The target is an OmpR/PhoB-type domain-containing protein from Actinomycetota.

Target sequence: MPHMARPAPVSSPERRQTDPHPLEHLTPQERAVYQVLEHHAGRVLSRAELARRAGIGDLSARRCDSLIVGIRRSIGADRVRTVRRRGWMLVV
Starting binder, 63 residues: MFKKFLEKFSEKIQIYVEVFEENYEEYSESDAKEFIEELKDKLSDEQLEELKEWLKELMKEKQ

Structure prediction before any mutation:
Amino acid sequence: MPHMARPAPVSSPERRQTDPHPLEHLTPQERAVYQVLEHHAGRVLSRAELARRAGIGDLSARRCDSLIVGIRRSIGADRVRTVRRRGWMLVV
Amino acid sequence: MFKKFLEKFSEKIQIYVEVFEENYEEYSESDAKEFIEELKDKLSDEQLEELKEWLKELMKEKQ
């Protein structure tokens, strides 16, 4: 029981996290989008909101979705949820 | 069946296909063509034909 408090997951090679270095490989634009999602974790953000808040300017839906692909690849597909017809959410 | 279909592709490509499937209702035919163009150089001829057939069926579901 005392080791239940292993608050330093870094002390364990546990693979419950899908990527031990989740943010290391994000491109600058992917990181900007991730930070918006993280700031609003648990809220659904539209593509337009993501682009605007991330400071990306003219961003096609396809390009925005490509950034989401990169984020999912880095932190796990389960961590970024599509809400059909609404947008994207970081799963808390 | 979708999960078995995905197994034909690399892990990165699987994520692309998943994101497309989750959002296809928002896409135009032009978006679908761009999706194919973005991936075609990364796929074998067989994989590409399978993806095109899958995409054709998926886009019919919008109608």

Every structure, contact and outcome described here comes from computation, not from an experiment.

The binder with V19L and Y27K should bind the target far less avidly than the starting design, which stays the reference. In the reference, V19 sits on the binder's helix 2 against the target's D65, V69 and R72, while Y27, in the loop after that helix, hydrogen-bonds to D65. With both edits, the model no longer settles on a docked arrangement, so there are no new contacts to read. V19L is a modest change in size and K27 could in principle pair with D65, so the contacts don't explain the collapse or say which edit causes it.

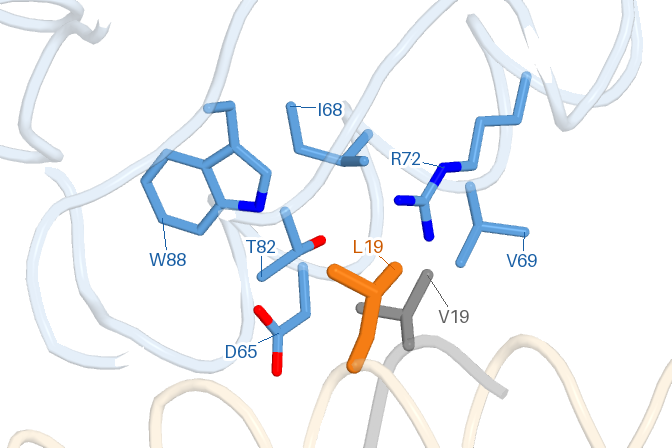
V19L in close-up, with the old side chain gray, the new one orange and the target's D65, I68, V69, R72, T82 and W88 in blue. Each close-up shows one of several predicted models, with close polar atoms joined by dashes; the text counts only contacts that most of the models share.

For the E22K, D31P mutant, the predicted interface with the target is far worse, and the reference stands. E22, on helix 2, forms a salt bridge with the target's R72, hydrogen-bonds to T82 and makes a backbone hydrogen bond to R84. D31, on helix 3, lies against R62. Again no reliable docked arrangement emerges. A likely reason is charge: lysine in place of E22 would face arginines with the same positive sign. D31P also removes an acid near R62, so the blame can't be divided.

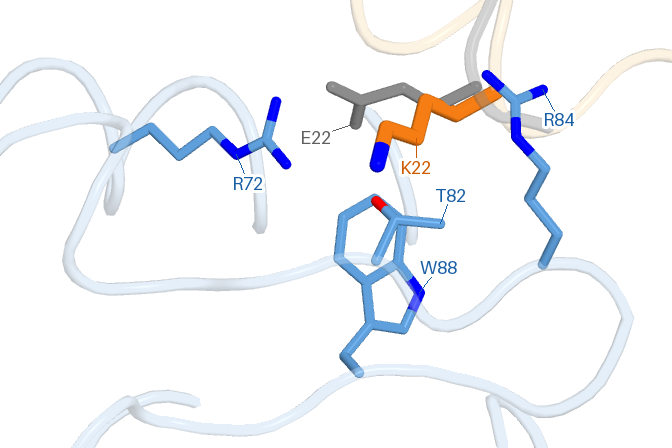
E22K laid onto the earlier design's pose, with the target's R72, T82, R84 and W88.

So here's the deal with the Y16Q, E34Y mutant: it is predicted to bind the target about the same, and the reference is kept. Y16, on helix 2, rests on the target's V69, and Q16 does too. On helix 3, both E34 and Y34 only graze R62. With each contact preserved, a level result is unsurprising. Position 16 seems not to demand an aromatic ring.

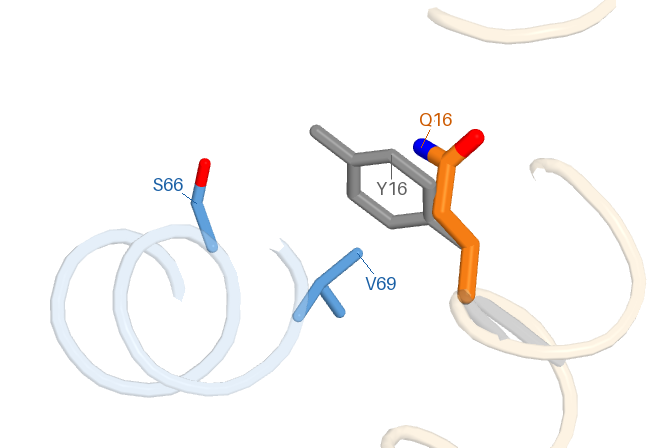
Y16Q beside the target's S66 and V69.

Change: I15D and Y16H. Predicted effect on the binder's hold on the target: tighter, so this mutant becomes the reference. I15, on helix 2, touches V69 and R73 of the target; D15 gives up V69 but forms a salt bridge with R73. H16 still covers V69, as Y16 did. Elsewhere, Y27 gains contact with D65 and V19 loses R72. The new pairing of opposite charges probably helps, though the two edits were not separated.

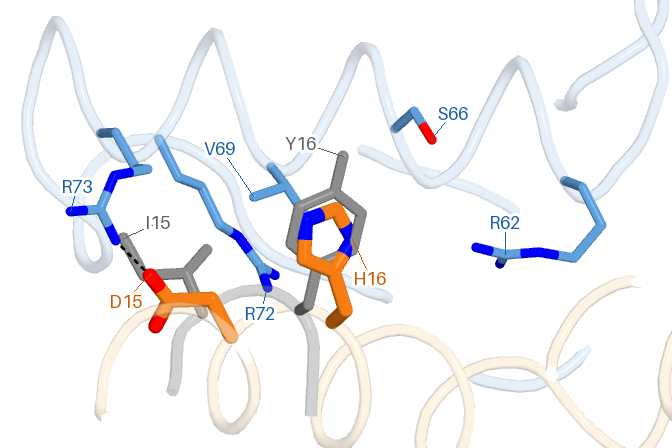
I15D and Y16H, with the target's R62, S66, V69, R72 and R73.

Applied to this binder, E26D is predicted to be beneficial for binding the target, and it is carried forward into the reference. E26, near the end of helix 2, lies against the target's R85. The shorter D26 turns up instead beside R47, in a salt bridge. Around it, N23 gains a hydrogen bond to R47, Y27 gains one to R62, and V19 reaches W88, while E21 loses its backbone hydrogen bond to R84. This is a single edit, so the gain belongs to it, and the new charge pair is a plausible reason.

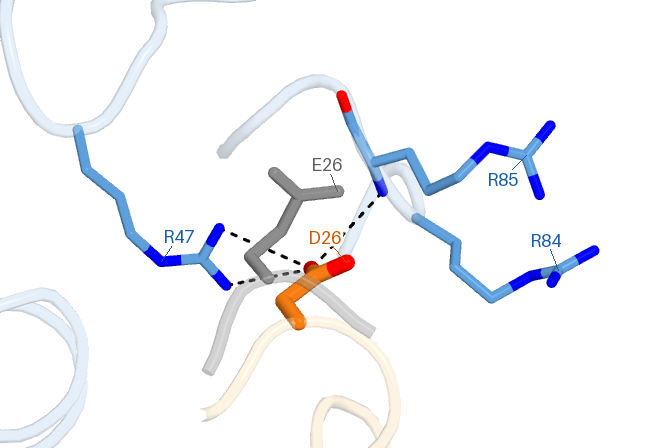
E26D, with the target's R47, R84 and R85.

The binder with K12E and N23M should bind the target less avidly than the reference, which is unchanged. K12, on helix 2, leans on the target's R73, and E12 does the same. N23, also on helix 2, hydrogen-bonds to R47 and T82 and touches W88; M23 keeps contact with T82 and W88 but has no hydrogen bonds. V19 also loses W88. Methionine's nonpolar side chain cannot replace asparagine's polar contacts, which may account for the loss, though K12E is not ruled out.

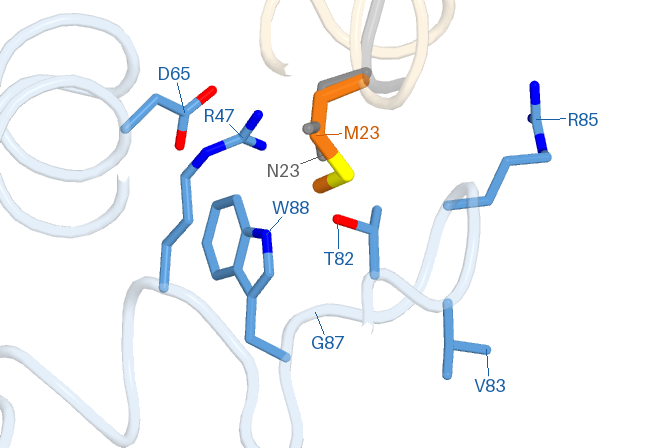
N23M, with the old binder laid onto the new pose and the target's R47, D65, T82, V83, R85, G87 and W88.

For the K12E, N23Q mutant, the interface with the target is predicted to be far worse, and the reference holds. E12 now only brushes the target's R73. Q23 is still polar: its side chain hydrogen-bonds to the backbone of G87, its own backbone hydrogen-bonds to R47, and it touches R47 and W88. What goes is N23's bond to T82, along with V19's contact with W88. So many surviving contacts do not explain so large a drop, and neither edit can be singled out.

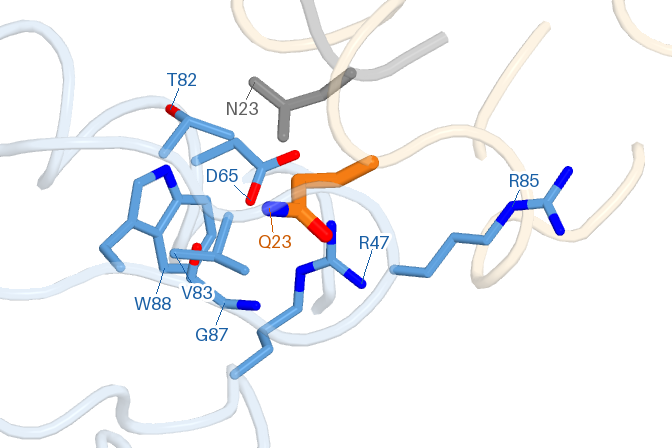
N23Q, with the target's R47, D65, T82, V83, R85, G87 and W88.

So here's the deal with the Y27W, F35E mutant: it is predicted to bind the target far worse, and the reference remains. Y27, in the loop, touches A61, R62 and D65 of the target and hydrogen-bonds to R62 and D65. F35, on helix 3, covers R62. After the edits the model finds no dependable docking. Tryptophan is bulkier than tyrosine, and glutamate gives up an aromatic face, so either could do the harm; the contacts cannot decide.

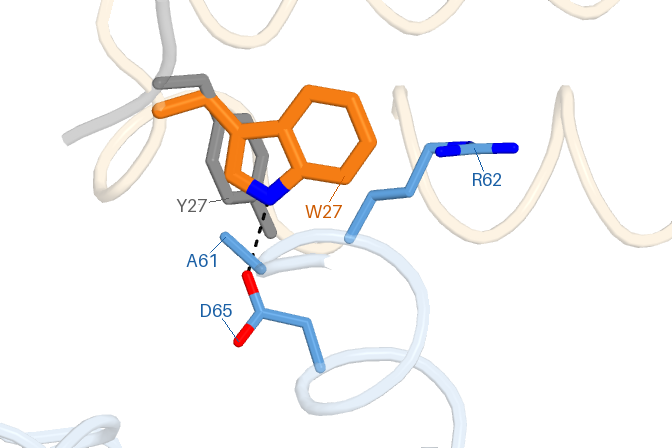
Y27W, with the target's A61, R62 and D65.

Change: I13V and E18I. Predicted effect on the binder's hold on the target: tighter, and the mutant becomes the reference. Both positions are on helix 2, and neither I13 nor E18 has a lasting contact with the target. V13 has none either, and I18 merely grazes R72. The contacts therefore don't explain this gain, and the two edits can't be ranked against each other.

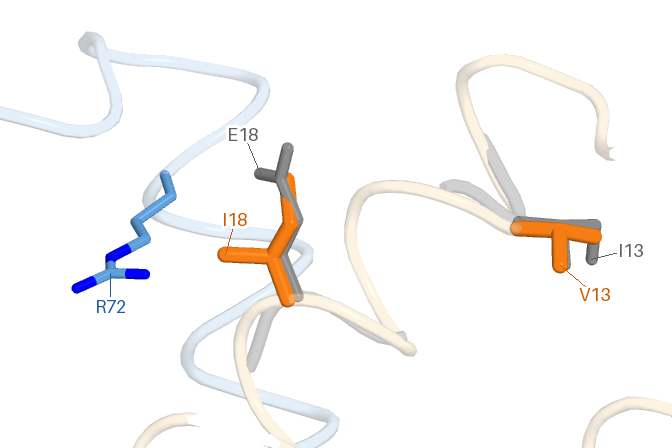
E18I and I13V, with the target's R72.

Applied to this binder, E34Q is predicted to be roughly neutral for binding the target, so the reference is kept. E34, on helix 3, hydrogen-bonds to the target's S60 and lies on R62. Q34 keeps R62 and drops S60. Losing that hydrogen bond, and the negative charge with it, appears to cost little.

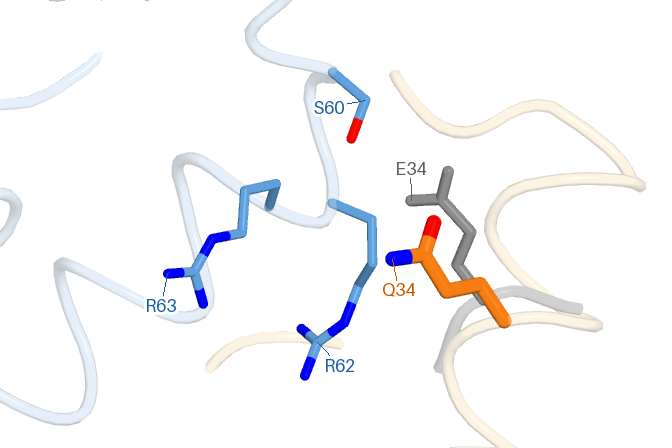
E34Q, with the target's S60, R62 and R63.

The binder with N23M should bind the target less avidly than the reference, which stays in place. This time the edit is alone. N23 hydrogen-bonds to the target's R47 and touches W88; M23 touches R47, T82 and W88 without any hydrogen bond. More surface contact does not make up the difference, probably because the polar interaction with R47 is gone.

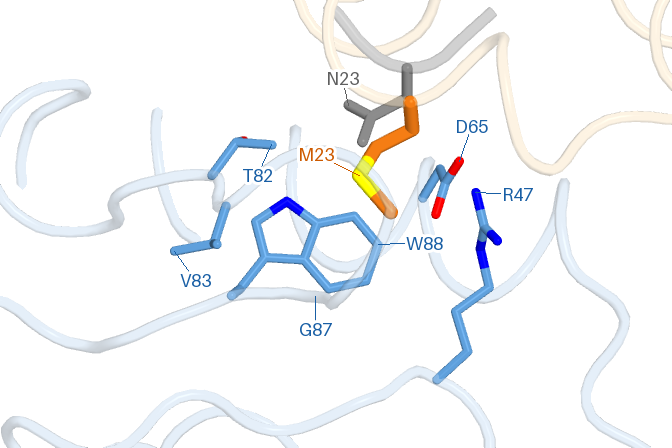
N23M, with the target's R47, D65, T82, V83, G87 and W88.

For the E22I mutant, the predicted interface with the target is far worse, and the reference stands. E22 has its salt bridge with R72, its contact with T82 and its backbone hydrogen bond to R84. With I22 the docking is no longer dependable. Isoleucine carries no charge to answer R72, a likely reason for the failure, and here no second edit shares the blame.

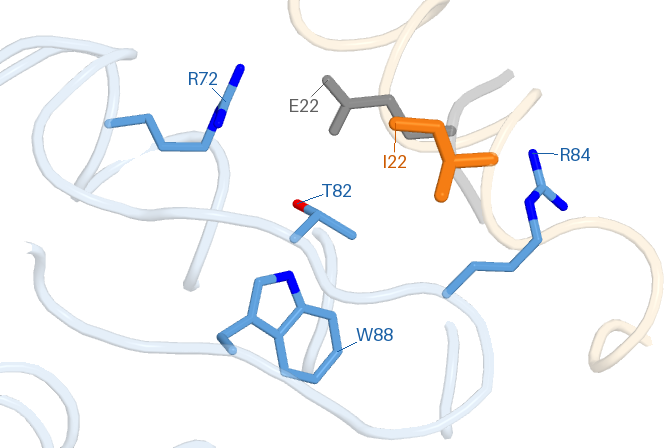
E22I, with the target's R72, T82, R84 and W88.

So here's the deal with the E22K, E34Q mutant: it is predicted to bind the target better, and it becomes the reference. The binder shifts on the target. K22 ends up with no lasting contact, and Q34 only skims R62. In exchange, F20 on helix 2 meets R62, and E38 on helix 3 gains a salt bridge with R63, while E25 loses its own with R85. The new acid-arginine pair may help. E34Q alone was about neutral, so the gain probably involves E22K, but E22K is never tried by itself.

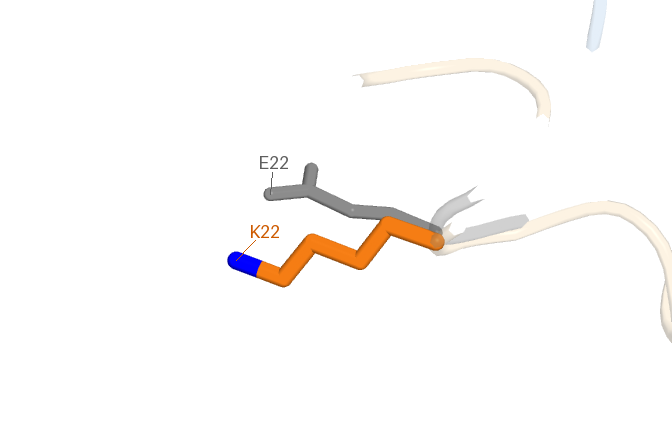
E22K, with the old binder laid onto the new pose; no target residue is close enough to be drawn.

Change: V17I and N23M. Predicted effect on the binder's hold on the target: far looser, so the reference is unchanged. V17, on helix 2, has no lasting contact with the target, and in the shifted pose N23 only grazes D65. Yet the docked arrangement is lost. Contacts this slight do not explain it, and the edits are not separated.

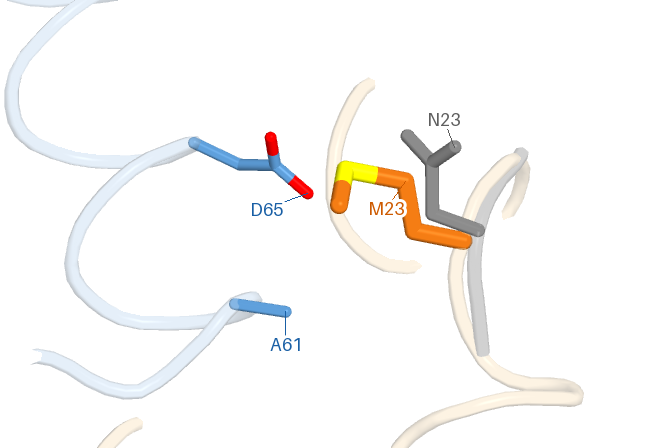
N23M laid onto the earlier design's pose, with the target's A61 and D65.

Applied to this binder, K22E and F35L together are predicted to be detrimental to binding the target, and the reference is kept. The pose shifts again. E22 recovers its salt bridge with R72 and its contacts with T82, N23 and D26 reach R47, and V19 reaches W88. Against that, E38 loses R63, and L35 only skims R62 where F35 covered it. Leucine's smaller, non-aromatic side chain may offer that arginine less, though K22E could be equally responsible.

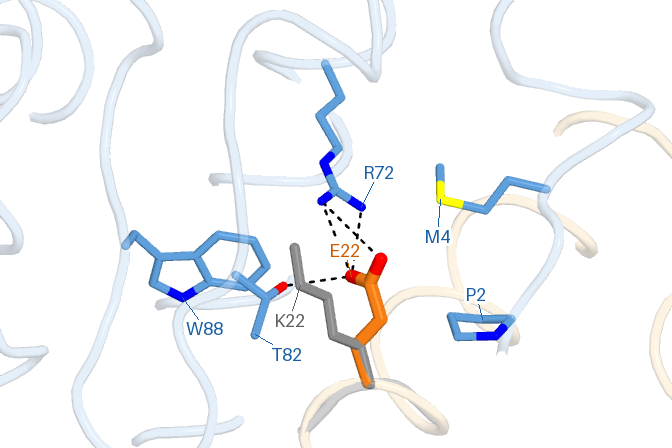
K22E, with the old binder laid onto the new pose and the target's P2, M4, R72, T82 and W88.

The binder with K22E and N23M should bind the target less avidly than the reference, which stays as it is. E22 regains R72 and T82, M23 touches R47, T82 and W88 and makes a backbone hydrogen bond to R47, and E21 forms a salt bridge with R84. But D15 loses some contact with R73, and F20 and D31 both leave R62. The trade looks generous on paper, so the contacts don't fully explain the loss.

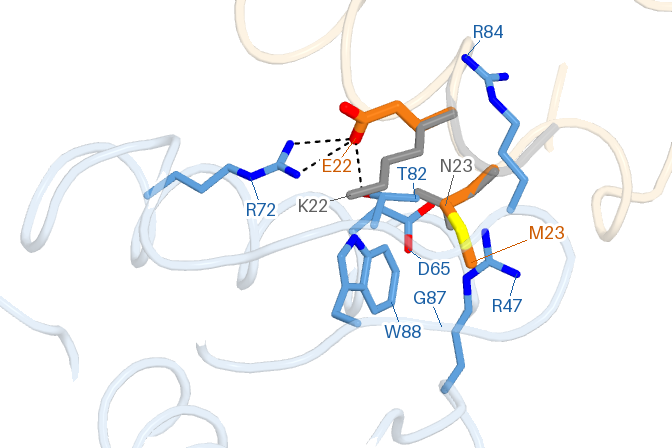
N23M and K22E, with the old binder laid onto the new pose and the target's R47, D65, R72, T82, R84, G87 and W88.

The overall best is therefore the E22K, E34Q mutant, which also carries I13V, I15D, Y16H, E18I and E26D. It is predicted to bind far better than the starting design.

Final binder: MFKKFLEKFSEKVQDHVIVFEKNYEDYSESDAKQFIEELKDKLSDEQLEELKEWLKELMKEKQ

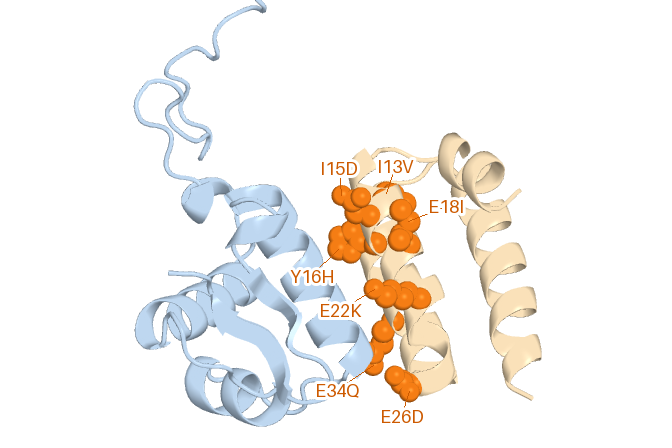
The whole final complex, with the target pale blue, the binder pale orange and the side chains that differ from the start as orange spheres.

What does this target want? Its surface is rich in arginine, and the predictions favor answering it with acids: D15 on R73, and E38 on R62 and R63. They also favor aromatic residues around R62, where F20, Y27 and F35 gather, with Y27 hydrogen-bonding to D65 as well. V19 supplies a small nonpolar side chain for V69. Replacing V19, Y27 or F35 never helps, though always alongside another edit.

Position 26 favors aspartate over glutamate, even though its salt bridge with R47 is absent from the final pose. Position 23 favors asparagine: methionine does worse alone, and neither methionine nor glutamine helps in company. Positions 16 and 34 look tolerant. Position 22 depends on the pose: isoleucine fails where E22 pairs with R72, while lysine is accepted once the binder has shifted away. The predictions advise against giving up a charge pair for a greasy side chain, and against judging a design by how many contacts it makes.